User: Which surface does this 69-residue minibinder cover on its target, a DUF433 domain-containing protein from Nitrospiria?

Target: MDVFPGITMTPNICNGKPCVAGTTVDVATVVGILGIGKSFTDVQEALNLTYEQVLAALKYASYVTDHLPLRMPSGNSSHRTE

Starting binder: SVEKIIKNYQDEFARKFEEFGGKKEATAVAGLIMLRNILIENRDTLSPEELREVMRVALRLIVSLLESN

Predicted structure:
């Protein structure tokens, strides 16, 4: 079930973290790789995602920072990439 | 101040857009790099709520740019 367009949170997928729907790629991974300077095309190829899926991850990250109290970020800060 | 950091981010984001010839994806990546750097540089001097505000403004700019046509 999508919690946001194109994003799911399912307990047995990504340990319940927000993921690109239909994949096991979590939002934090997408945002983090872009935040170290990889291009959209590089991220799409490396993670086997469409442009729209990468965009969905960014939109979700924006939504989280807009609507949630501050905690450890779930998908929108480059700090989250190990 | 956080307001100055945000103003500088907005100005630099617009400058990057021009620098990259209006290419939205390159500008978005530059915006994420700048956001990462600001968060790292200011984590000890800004409150969690101020850091969230920087993130909120930056991500709104990035997403708005990517969705524009």
């Amino acid at each position: 079930m999508d919690v946001f367009p194109g994003i799911t949170m399912t307990p047995n997928i990504c340990n319940g973290k927000p993921c690109v729907a239909g994949t096991t790629v979590d939002v934090a991974t997408v945002v983090g790789i872009l935040g170290i300077g990889k291009s959209f095309t590089d991220v799409q190829e490396a993670l086997n995602l469409t442009y729209e899926q990468v965009l969905a991850a960014l939109k979700y990250a924006s939504y989280v920072t807009d609507h949630l109290p501050l905690r450890m970020p779930s998908g929108n800060s480059s700090h989250r990439t190990e | 101040s956080v307001e100055k950091i945000i103003k500088n981010y907005q100005d630099e984001f617009a400058r990057k857009f021009e620098e990259f010839g209006g290419k939205k994806e390159a500008t978005a990546v530059a915006g994420l790099i700048m956001l990462r750097n600001i968060l790292i540089e200011n984590r000890d001097t800004l409150s969690p709520e101020e850091l969230r505000e920087v993130m909120r403004v930056a991500l709104r700019l990035i997403v708005s740019l990517l969705e524009s046509n």

Advisor: A largely helical face with loops at its edges. Binder helix 2 lies over target L34, G37, F40 and Y51, while helix 3 runs from target L55 past D66 to the L68–L70 loop. All structures and binding effects here are computed, not measured, and may be mistaken.

User: What do I33L, R36E and R52M do in the first round?

Advisor: The variant ranks far lower than the start, which remains the parent sequence. Binder R52 hydrogen-bonds to the backbone of target T65 and L68, which a methionine side chain cannot do. That may be why no reliable pose emerges, though the other substitutions, near target G35 and G37, could contribute.

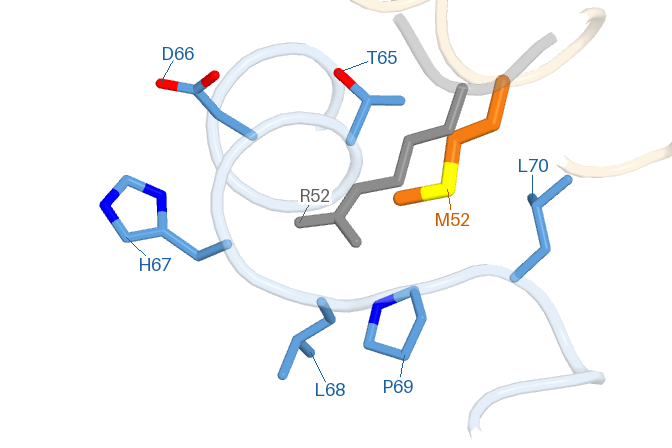
R52M is shown beside target T65, L68 and P69, with the old side chain gray, the new one orange and target residues blue. Throughout, dashed lines are the polar contacts of just the one model drawn; the text counts only contacts that most of the models share.

User: What about R52E with R60V?

Advisor: The predicted effect is strongly negative, and the binder's placement becomes uncertain. Glutamate cannot donate arginine's hydrogen bonds to the target backbone, and valine cannot keep binder R60's salt bridge to target D66. Either loss could matter.

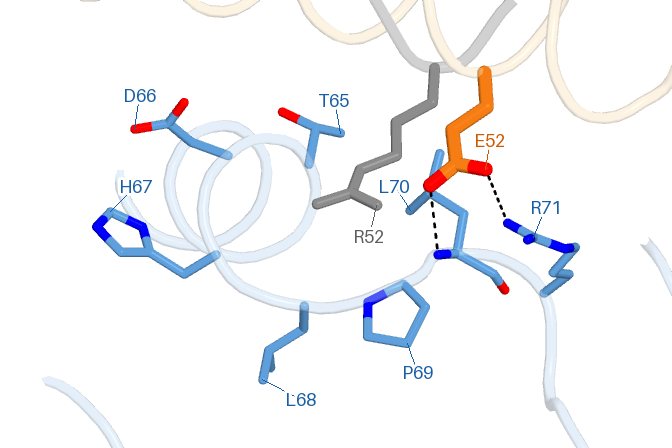
R52E appears with target T65 through R71.

User: And A28L, I33L and L66K?

Advisor: They rank far lower, with no dependable pose. In the parent sequence, binder A28 and L66 both rest against target F40, and I33 meets target G37. Leucine at 28 may crowd the aromatic ring, while lysine would bring charge into a nonpolar patch.

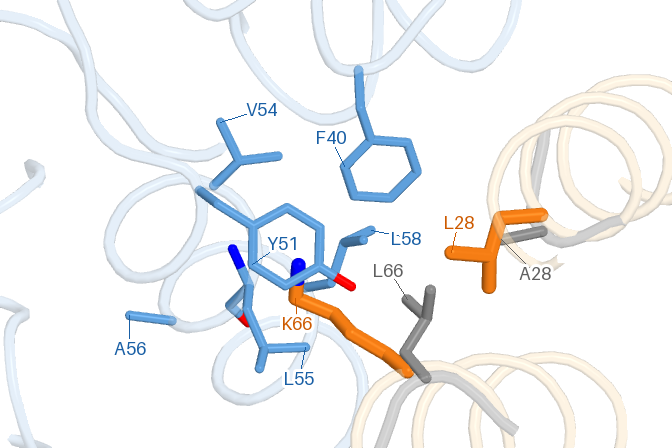
L66K and A28L are overlaid on the parent's pose near target F40, Y51 and L55.

User: How do L32M and L59F fare?

Advisor: The pair ranks higher and is carried forward. Binder M32 keeps the contacts with target L34 and L58 and adds V31. Binder F59 keeps target A61 and S62 while reaching V31 and T65. Elsewhere, binder R36 gains contact with target G35, and binder E25 loses its hydrogen bond to target Y51. Fuller packing probably explains the gain, but neither substitution is isolated.

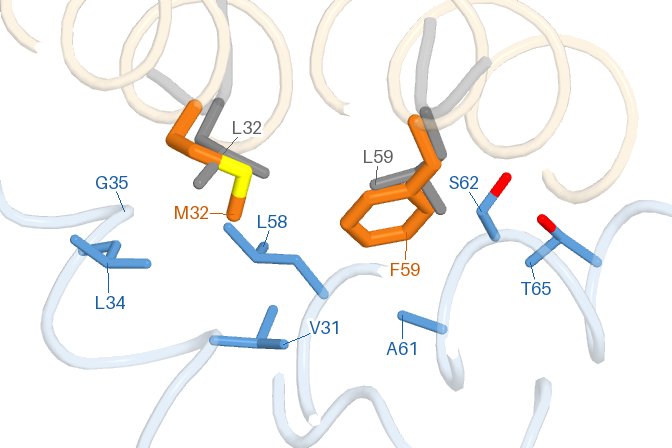
L59F and L32M are shown with target V31, L34, L58, A61, S62 and T65.

User: What follows from R36V and R60N?

Advisor: A large negative effect is predicted, leaving the complex unresolved. Binder R36 lies against target G35 and I36, and binder R60 pairs with target D66. Shorter, neutral side chains plausibly give up both the reach and the charge pairing.

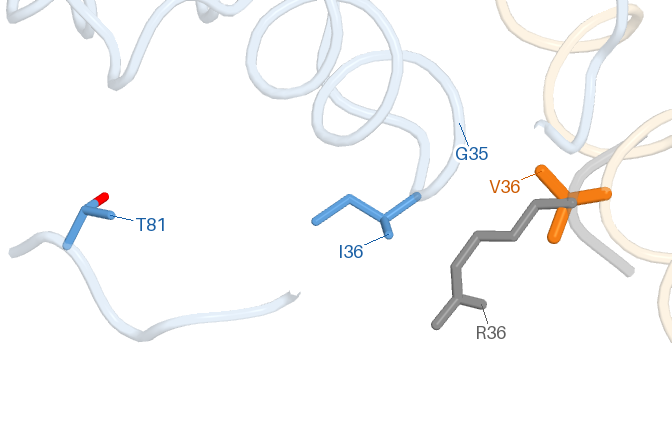
R36V is drawn beside target G35, I36 and T81.

User: Suppose the substitutions are V29A and M32E?

Advisor: That design ranks far lower and has no trustworthy pose. Alanine offers less surface than binder V29 for covering target G37 and F40. Glutamate would put a charge among target V31, L34 and L58, where shedding its water is probably costly.

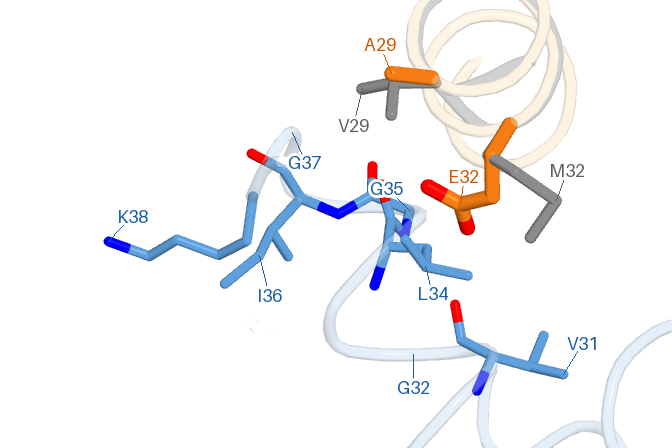
M32E and V29A are placed on the parent's pose near target V31, L34 and G37.

User: What happens with E25D, F59Y and L66A?

Advisor: The predicted effect is sharply negative. Binder E25 and L66 both touch target F40, so shortening them may uncover it, and tyrosine adds a hydroxyl to a ring that sits against target V31 and A61. With no settled pose, these remain guesses.

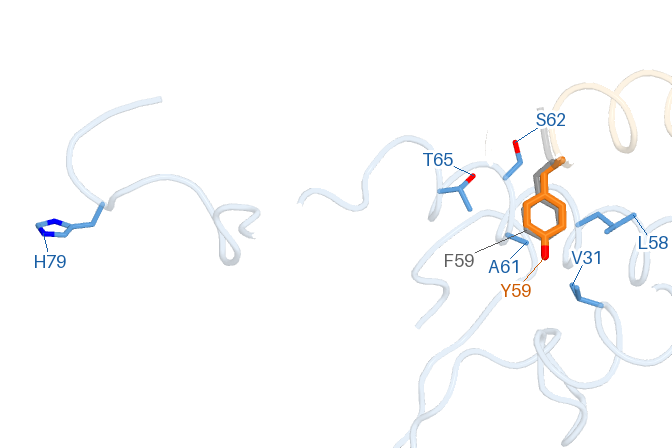
F59Y appears among target V31, A61, S62 and T65.

User: How does a round with M32L, I33V and L51K turn out?

Advisor: It ranks higher and becomes the parent sequence. The restored binder L32 touches target L34 but drops methionine's contacts with V31 and L58. Binder V33 meets target G35 instead of G37, and binder R36 loses its G35 contact. Binder position 51 has no lasting target contact before or after. The contacts do not explain this gain.

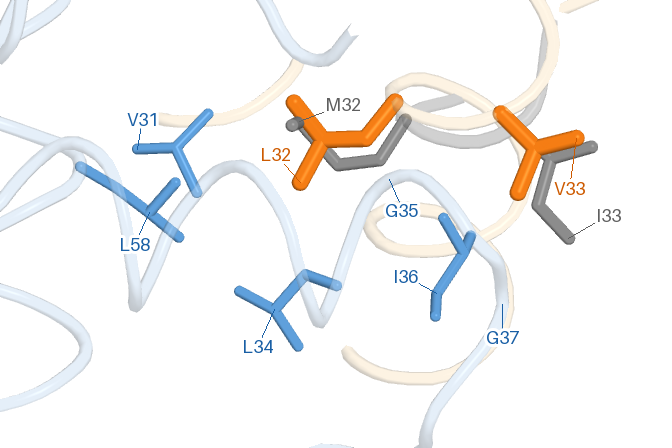
M32L and I33V are shown with target V31, L34, G35, G37 and L58.

User: What of E25R, F59R and L66Q?

Advisor: Together they rank far lower, with no reliable placement. Binder F59 and L66 supply nonpolar packing, the latter against target F40 and L55, which charged or polar replacements probably serve poorly. Binder E25's hydrogen bond to target Y51, present again in this parent, is also at risk.

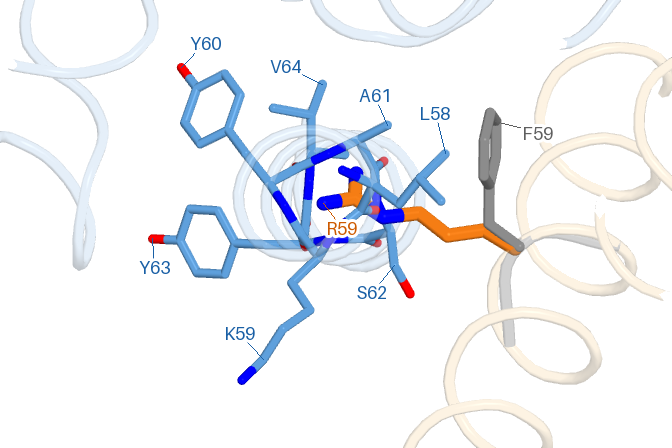
F59R is overlaid on the parent's pose beside target L58, A61 and S62.

User: And E49R with F59E?

Advisor: The predicted effect is strongly negative, and the pose is uncertain. Binder E49 only grazes target L70, whereas binder F59 covers target V31, A61, S62 and T65. Trading that ring for a carboxylate seems the likelier cause.

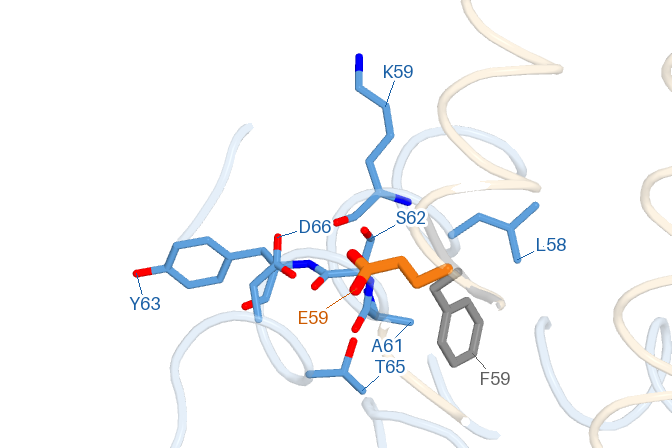
F59E is set on the parent's pose near target A61, S62 and T65.

User: What do L39Y and R52K do?

Advisor: This variant ranks lower. Neither residue at binder position 39 holds a contact with the target. Binder K52 rests against target T65 and P69 but lacks arginine's hydrogen bonds to the backbone of T65, L68 and P69. Binder F59 also loses target T65. Positive charge alone seems insufficient, perhaps because arginine's broad guanidinium group can reach several carbonyls at once.

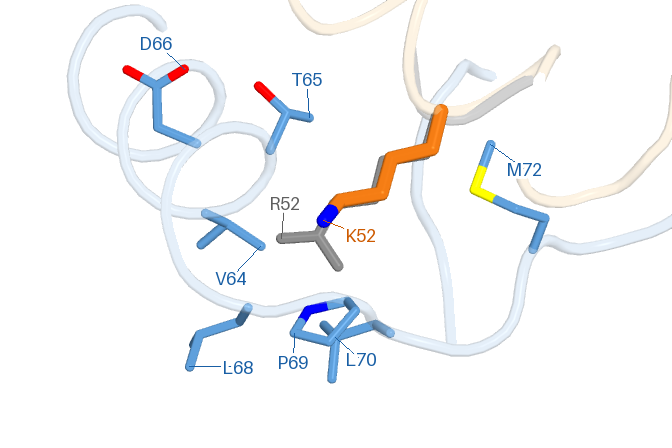
R52K is drawn with target T65, L68 and P69.

User: How about E25G, A28W and R52D?

Advisor: They rank far below the parent sequence, without a credible pose. Glycine removes the side chain that bonds to target Y51, tryptophan may collide with target F40, and aspartate cannot donate to the target's backbone carbonyls. Any of these could be responsible.

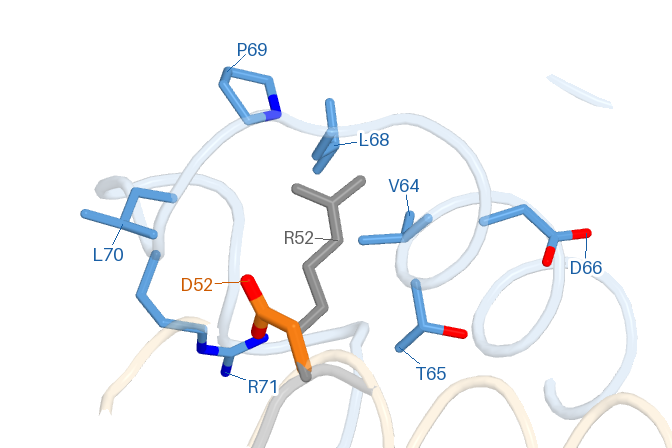
R52D is laid onto the parent's pose beside target T65, L68 and P69.

User: What is predicted for R56Y and F59L?

Advisor: A large negative effect. Binder Y56 still lies against target T65 and D66, but binder L59 retains only target A61 and S62, giving up V31 and T65. Binder R52's hydrogen bond to target L68 and binder R60's salt bridge to target D66 also disappear. Since the starting design accommodates leucine here, tyrosine may share the blame by disturbing those polar contacts.

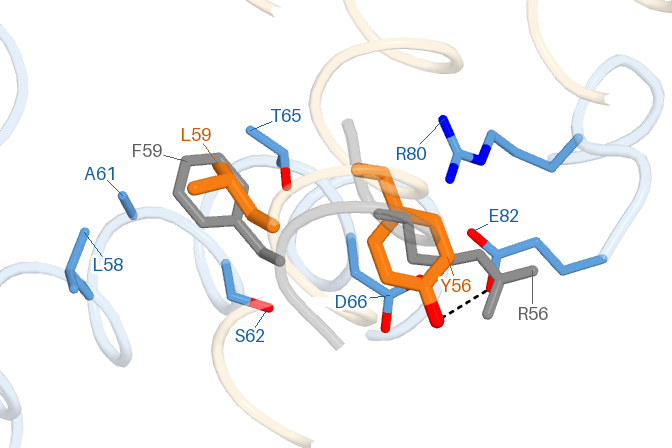
F59L and R56Y appear with target A61, S62, T65 and D66.

User: Where do R60K and E67I land?

Advisor: They rank higher, and both enter the parent sequence. Binder K60 preserves the salt bridge to target D66. Binder position 67 exchanges a salt bridge with target K59 for nonpolar contact with target L55. Both side chains suit their partners, but this round cannot divide the credit.

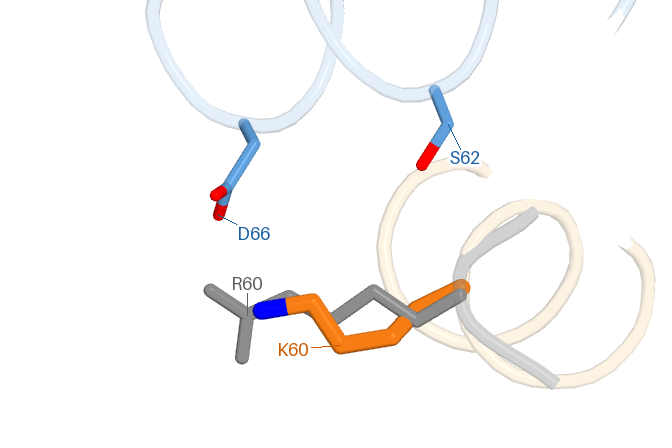
R60K is shown beside target S62 and D66.

User: What if K23D is combined with I67E?

Advisor: The ranking is about level, so the parent sequence stays. Binder position 23, in a loop, makes no persistent contact either way, and binder E67 regains target K59 while leaving L55. Position 67 apparently accepts either interaction. That hints that K60 contributes to the previous gain, although K23D clouds the comparison.

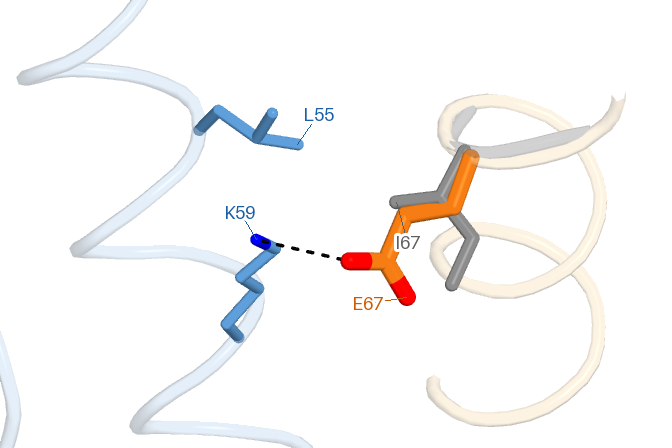
I67E is drawn with target L55 and K59.

User: What comes of V29W and I40K?

Advisor: The design ranks far lower, and no clear pose forms. Binder V29 fits against target G37 and F40, where tryptophan may be too bulky. Binder I40 has no stable target contact, so lysine there might act indirectly, perhaps through the binder's fold.

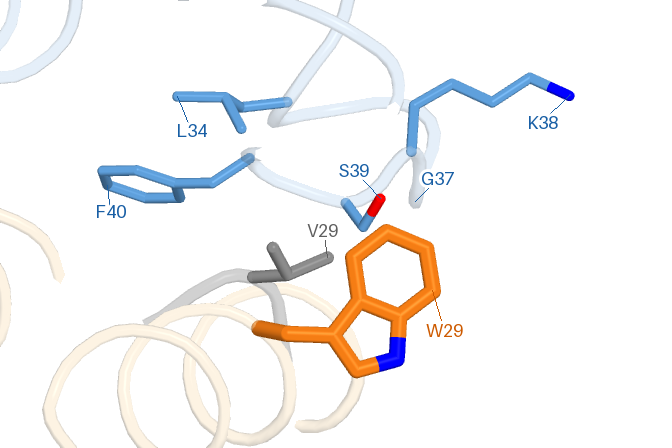
V29W appears near target L34, G37 and F40.

User: And L39Y, R52A and R56W?

Advisor: The predicted effect is heavily negative, with the placement unresolved. Alanine cannot make binder R52's bonds to the target backbone, and tryptophan cannot form the salt bridge that binder R56 has with target D66 in this parent. Binder L39 merely brushes target T81, making the arginine losses the likelier explanation.

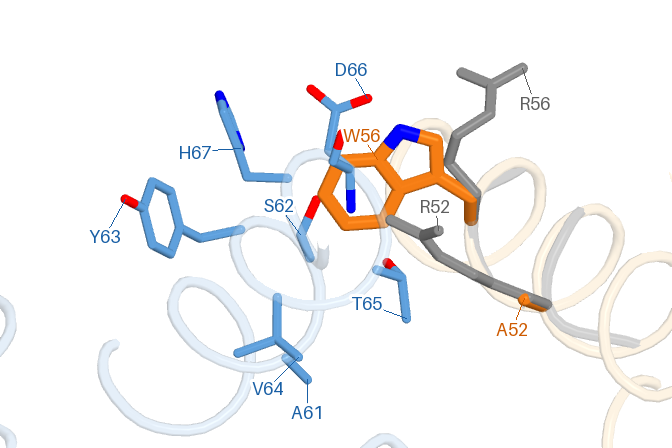
R56W and R52A are overlaid on the parent's pose near target S62, T65 and D66.

User: Which design is best overall?

Advisor: The one carrying I33V, L51K, L59F, R60K and E67I. It ranks far higher than the start, and its interface is predicted with confidence.

Final binder: SVEKIIKNYQDEFARKFEEFGGKKEATAVAGLVMLRNILIENRDTLSPEEKREVMRVAFKLIVSLLISN

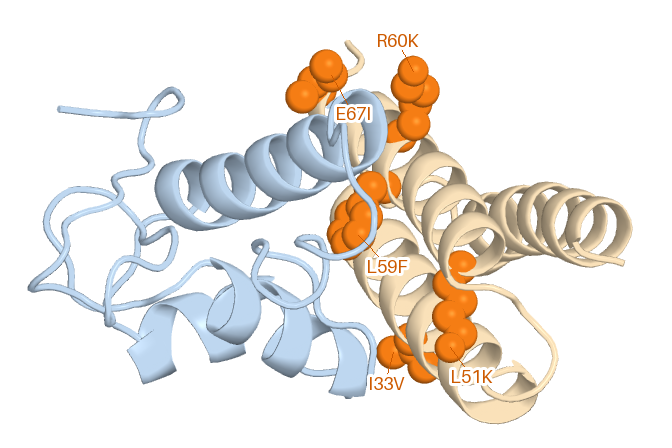
The whole final complex shows the target in pale blue and the binder in pale orange, with side chains that differ from the start as orange spheres.

User: What does this target want from a binder?

Advisor: The predictions favor nonpolar packing bordered by basic side chains, although every round combines substitutions, so individual preferences are inferred. Phenylalanine at binder position 59 spans target V31, A61, S62 and T65. Compact A28 and V29, together with L66, cover target F40, while binder E25 hydrogen-bonds to target Y51. Leucine or methionine at binder position 32 meets target L34, binder V33 meets target G35, and binder V63 rests against target L58, K59 and S62.

At the polar end, they favor arginine at binder position 52 for the backbone of target T65 and L68, with arginine at 56 and lysine or arginine at 60 facing target D66. Binder position 67 appears to take isoleucine or glutamate. The predictions disfavor designs that put charge at binder positions 32, 59 or 66, add bulk at 28 or 29, replace R52, or remove the positive charges beside target D66.